The target is a SET domain-containing protein from Nitrospirales.

Target sequence: MEVKPSAIEGRGLFTKVTLRPRQKIGEYEGERITQREGRRRAKSQKWIAIVEVNNGKAIDGAEETTGFRFINHSCTPNTFMRIIGERAEFYALHPIKSGTELTLDYGDSHHNGELPCTCQTPNCRRFI

Starting nanobody binder, numbered sequentially: EVQLVESGGGLVQAGGSLRLSCVASGITFINRYMAWYRQPPGNERDWVATIARGPIYYADSVKGRFTVSRDNAKNTLYLQMNSLEPEDTATYYCWDINEDIWGQGTLVTVSS

All structures and binding outcomes here come from computed models of the complex, not from measurements.

## Design 1

What does I97V do in the binder's CDR3?

Predicted affinity rises, and this design becomes the incumbent. Valine keeps isoleucine's contact with target F80 and adds a backbone hydrogen bond to target R82, although binder R53 loses one to target G107. The shorter side chain may let the loop settle closer.

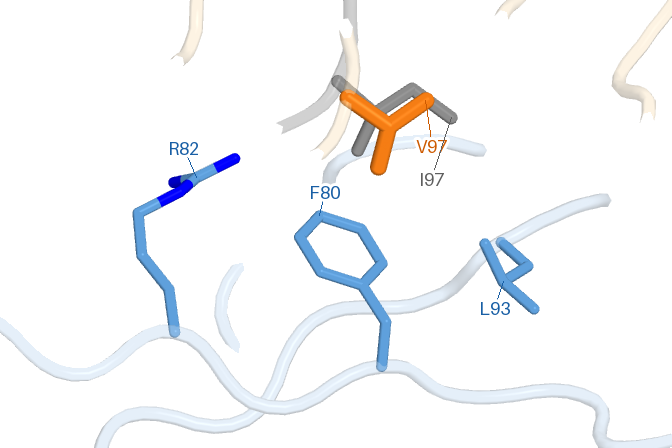
I97V near target F80, R82 and L93, with the old side chain gray, the new one orange and target residues blue. Each close-up shows one of several predicted models, with close polar atoms joined by dashes; the text counts only contacts that most of the models share.

## Design 2

How does P55A, in CDR2, fare?

It underperforms in silico and is dropped. Alanine touches target T76 as proline did, and binder Y33 even gains contact with target P77, so the contacts leave the decline unexplained.

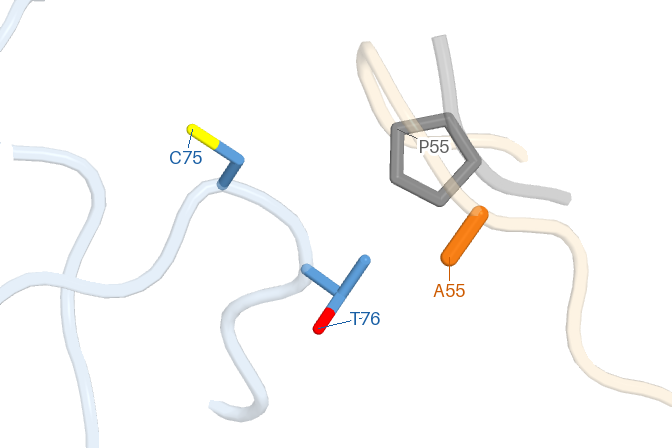
P55A beside target C75 and T76.

## Design 3

What follows from Y33N+R53S, in CDR1 and CDR2?

Computed binding goes down sharply, and the incumbent stays. The binder can no longer be placed reliably. Its Y33 lay against target F80 and L93, and its R53 formed a salt bridge with target D105. Either loss, or both, could be responsible.

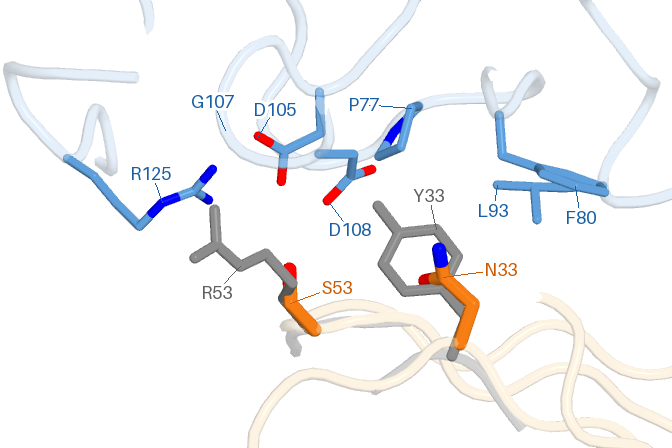
Y33N+R53S laid onto the incumbent's pose, with target F80, L93 and D105 among the neighbours.

## Design 4

What is the effect of Y57K in CDR2?

The predicted effect is strongly negative, so tyrosine stays. It hydrogen-bonds to the backbone of target P77 and rests against target H94, whereas the lysine design has no dependable pose. A flexible, charged chain seems a poor substitute for the ring.

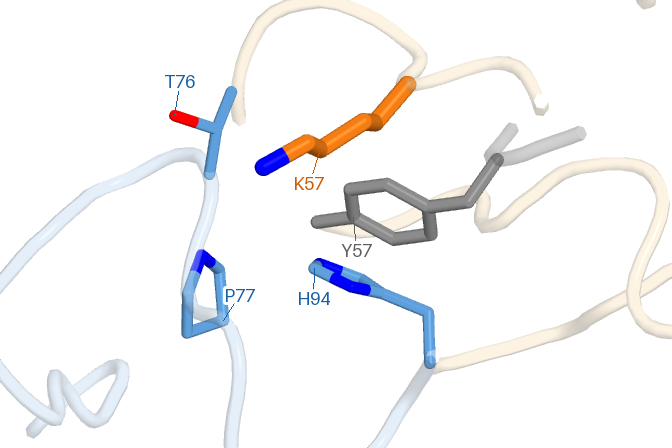
Y57K near target T76, P77 and H94.

## Design 5

And Y57P at the same position?

Predicted affinity is lower, and the substitution is discarded. Proline still meets target H94 but loses the hydrogen bond to target P77, which may explain the cost. Binder Y33 also trades target F80 for P77 and D105.

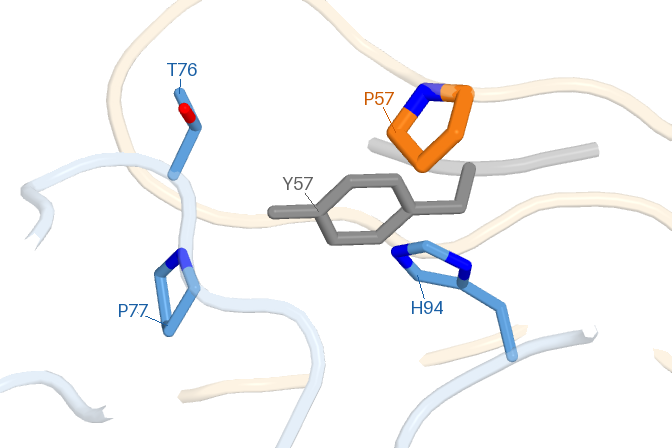
Y57P near target T76, P77 and H94.

## Design 6

How does P55T in CDR2 compare with the incumbent?

Computed binding goes down, so proline remains. Threonine preserves the contact with target T76, but binder Y57 loses its hydrogen bond to target P77, and binder Y33 leaves target F80 for P77 and D105. The cost may therefore be indirect.

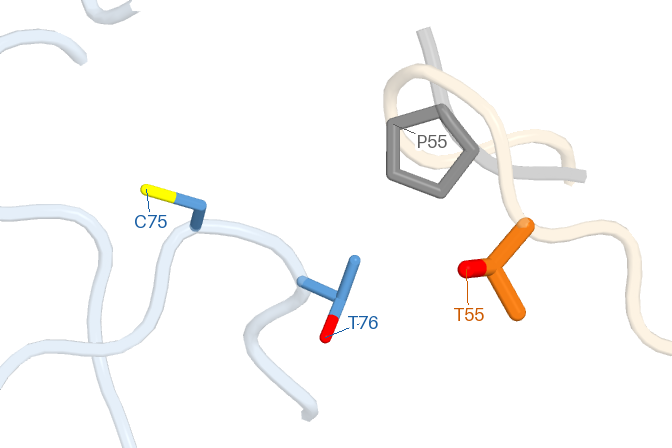
P55T beside target C75 and T76.

## Design 7

What happens with Y33R in CDR1?

Predicted affinity falls steeply, and the design, which has no reliable pose, is set aside. Tyrosine covers target F80 and L93, a hydrophobic patch probably ill suited to arginine's charge. With binder R53 unchanged, this shows that position 33 matters in its own right.

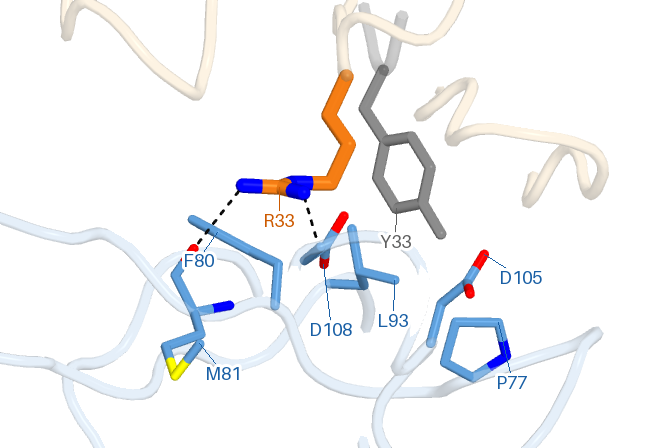
Y33R amid target residues including F80, L93 and D105.

## Design 8

What does N98S do in CDR3?

Computed binding is essentially unchanged, and the incumbent stands. Asparagine and serine both only graze target R82, so neither small polar side chain appears to contribute much.

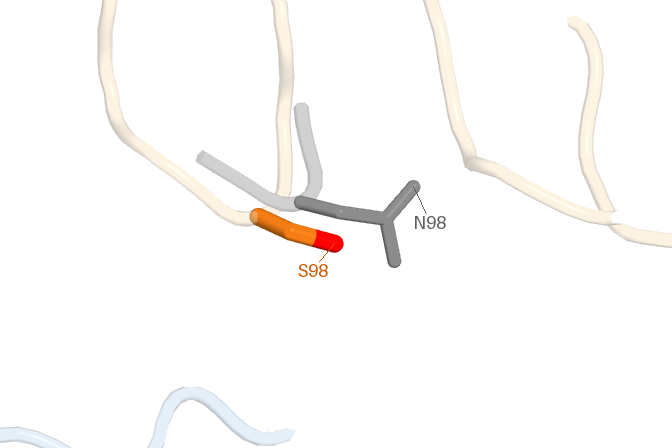
N98S, with no target residue close enough to draw.

## Design 9

How does P55G+N98Y, in CDR2 and CDR3, fare?

The pair outperforms the incumbent in silico and is carried forward with V97. Where asparagine only brushed target R82, Y98 lies against target F80. G55 retains just a glancing contact with target T76 and skims N123.

Meanwhile, binder Y33 moves from target F80 to P77 and D105, hydrogen-bonding to the latter, and binder T50 and Y57 lose their bonds to the target backbone at L93 and P77. The new aromatic pairing may help, as may glycine's flexibility, but neither substitution is tested alone.

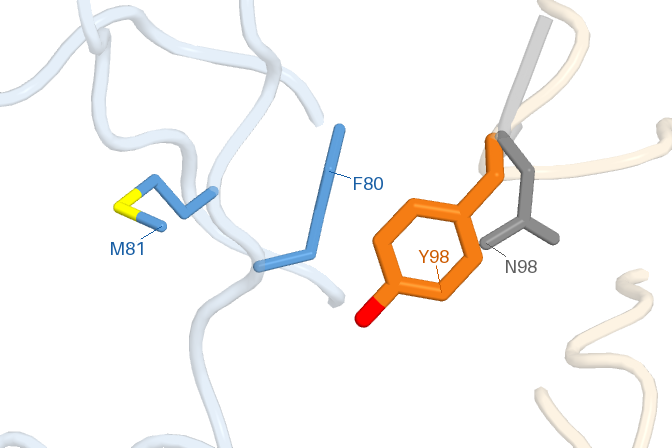
N98Y near target F80 and M81.

## Design 10

What comes of Y57R+W95R, in CDR2 and CDR3?

Predicted affinity is far lower, and neither is kept. Binder Y57 was touching target T76 and H94 and bonding to the T76 backbone, while binder W95 met target R22 and F80. With two arginines, no trustworthy pose emerges. Lost aromatic surface and repulsion from target R22 are plausible causes that cannot be separated here.

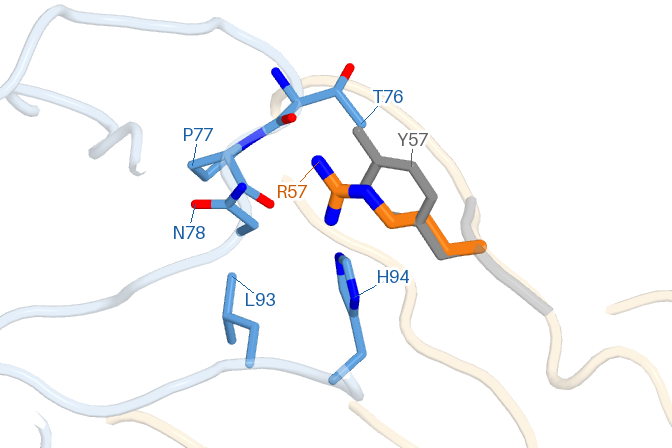
Y57R laid onto the incumbent's pose, with neighbours including target T76, P77 and H94.

## Design 11

What is the effect of D100Q in CDR3?

The predicted effect is neutral, so aspartate stays. Glutamine gives up a salt bridge with target R22, but adds a hydrogen bond to target R82 and reaches target Y91. These changes, with mixed gains and losses elsewhere, appear to cancel.

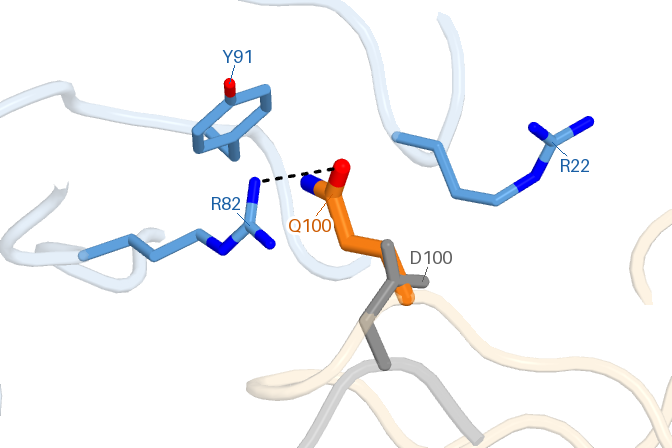
D100Q among target R22, R82 and Y91.

## Design 12

What happens when V97I restores the starting residue in CDR3?

The design underperforms badly in silico, and valine is retained. Valine touches target F80 and L93 and bonds through its backbone to target R82, while the isoleucine design cannot be placed with confidence. Isoleucine did fit in the starting binder, so its extra bulk may be harder to accommodate after P55G+N98Y.

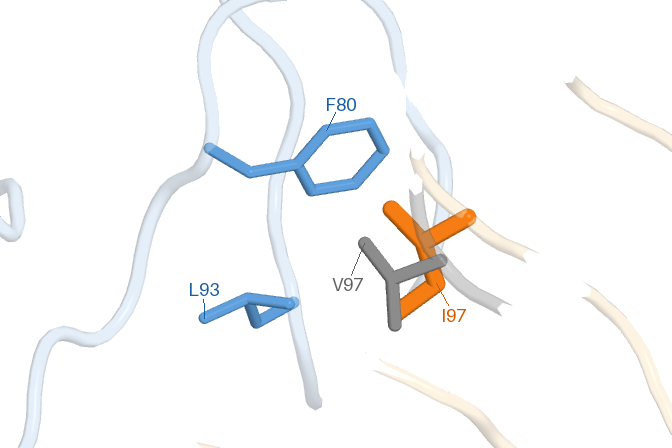
V97I beside target F80 and L93.

## Design 13

How does A52T in CDR2 compare?

Computed binding goes up, and T52 joins the incumbent. Alanine only skimmed target C75, T76 and P77, whereas threonine sits against P77. No other contacts change, suggesting that the slightly larger side chain fills a small gap.

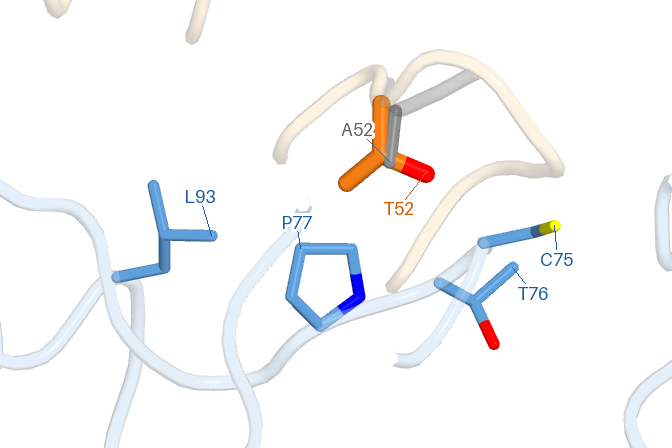
A52T near target C75, T76, P77 and L93.

## Design 14

What does D100Q in CDR3 do with binder T52 present?

Predicted affinity holds about level, and the incumbent is unchanged. This time aspartate's salt bridge is with target R82, and glutamine replaces it with a hydrogen bond while also touching target Y91. Binder Y37 and Y98 gain hydrogen bonds, perhaps offset as binder Y33 parts from target D105 and binder T52 from target P77.

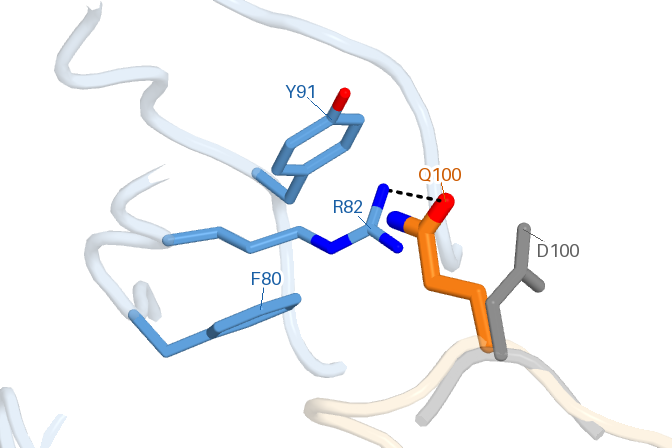
D100Q among target F80, R82 and Y91.

## Design 15

What follows from T52R in CDR2?

Predicted affinity falls sharply, so threonine stays. Its contact with target P77 gives way to a complex with no reliable arrangement. A space that accepts alanine and favors threonine is probably too tight for a long, charged arginine.

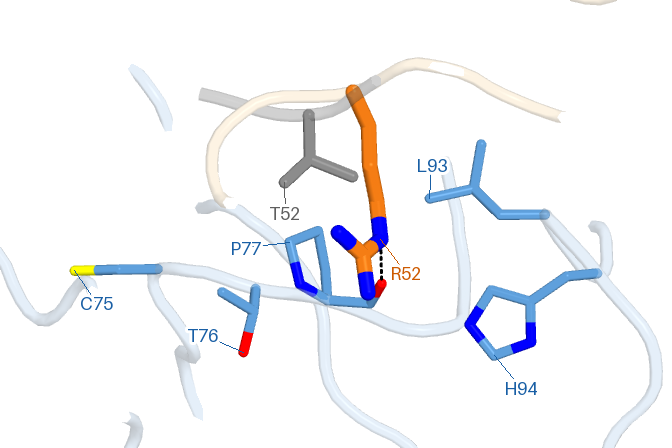
T52R near target C75, T76, P77, L93 and H94.

## Design 16

How does G54H+Y57I, both in CDR2, fare?

It performs about as well as the incumbent in silico and is not adopted. Histidine leans on target C75 in place of glycine's backbone-to-backbone hydrogen bond. Isoleucine keeps the contact with target H94 but loses tyrosine's hold on target T76. Both may be tolerated, or one may compensate for the other.

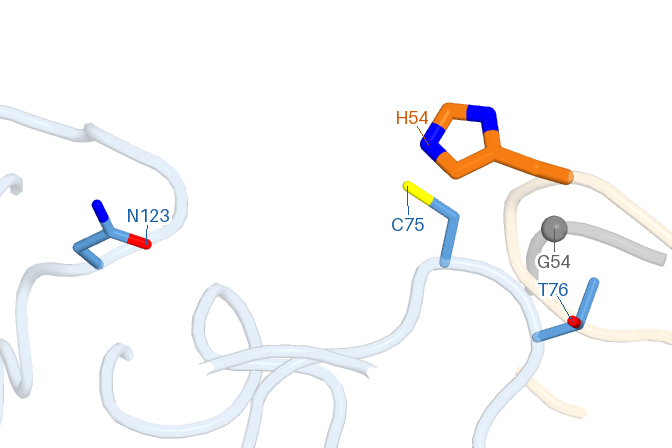
G54H near target C75, T76 and N123.

## Design 17

What does G54S do in CDR2?

The predicted effect is negative, and glycine remains. Serine still hydrogen-bonds to the backbone of target C75, but the backbone-to-backbone pairing is gone, as is the contact of binder T52 with target P77. A small displacement of the loop could account for this.

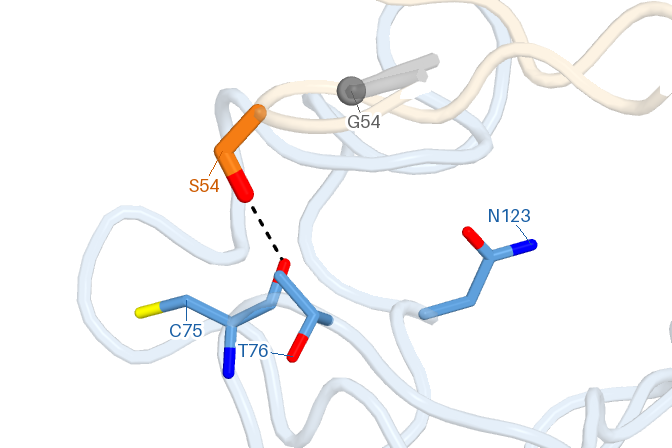
G54S near target C75, T76 and N123.

## The final incumbent

Design 13 is the best overall, carrying A52T+P55G+I97V+N98Y. Its predicted affinity is far higher than the starting binder's, though the interface is modelled with only moderate confidence.

Final sequence: EVQLVESGGGLVQAGGSLRLSCVASGITFINRYMAWYRQPPGNERDWVATITRGGIYYADSVKGRFTVSRDNAKNTLYLQMNSLEPEDTATYYCWDVYEDIWGQGTLVTVSS

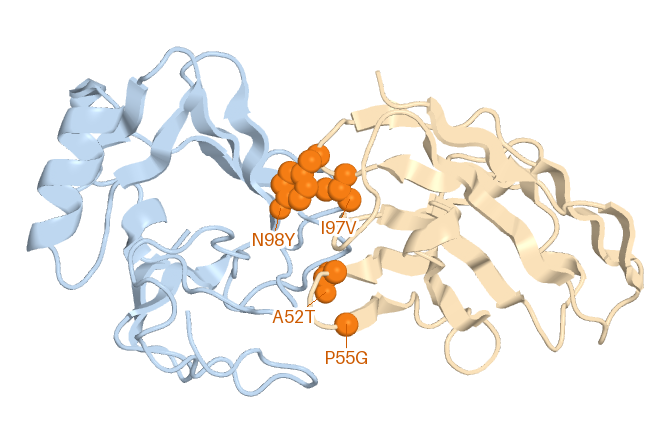
The final complex, with the target pale blue, the binder pale orange and side chains that differ from the start as orange spheres.

## What this target wants

The predictions favor aromatic and compact hydrophobic side chains around target F80 and L93, supplied by binder Y33, W95, V97 and Y98. Valine beats isoleucine at 97 in both backgrounds, while Y98 is supported only together with G55. The binder's framework aromatics Y37, W47 and W102, never varied, together cover target P21, R22, H94 and P95.

Along the target's C75–P77 loop, the models favor a close-fitting CDR2, with threonine at 52, glycine at 54 and tyrosine at 57, although H54 with I57 does about as well. Binder R53 and D100 form salt bridges with target D105 and R82 respectively, but neutral glutamine serves comparably at 100.

The predictions weigh most heavily against replacing interface aromatics with long, positively charged side chains, placing arginine at 52, restoring isoleucine at 97, or removing Y33 and R53 together. They also disfavor serine at 54, alanine or threonine at 55, and proline at 57.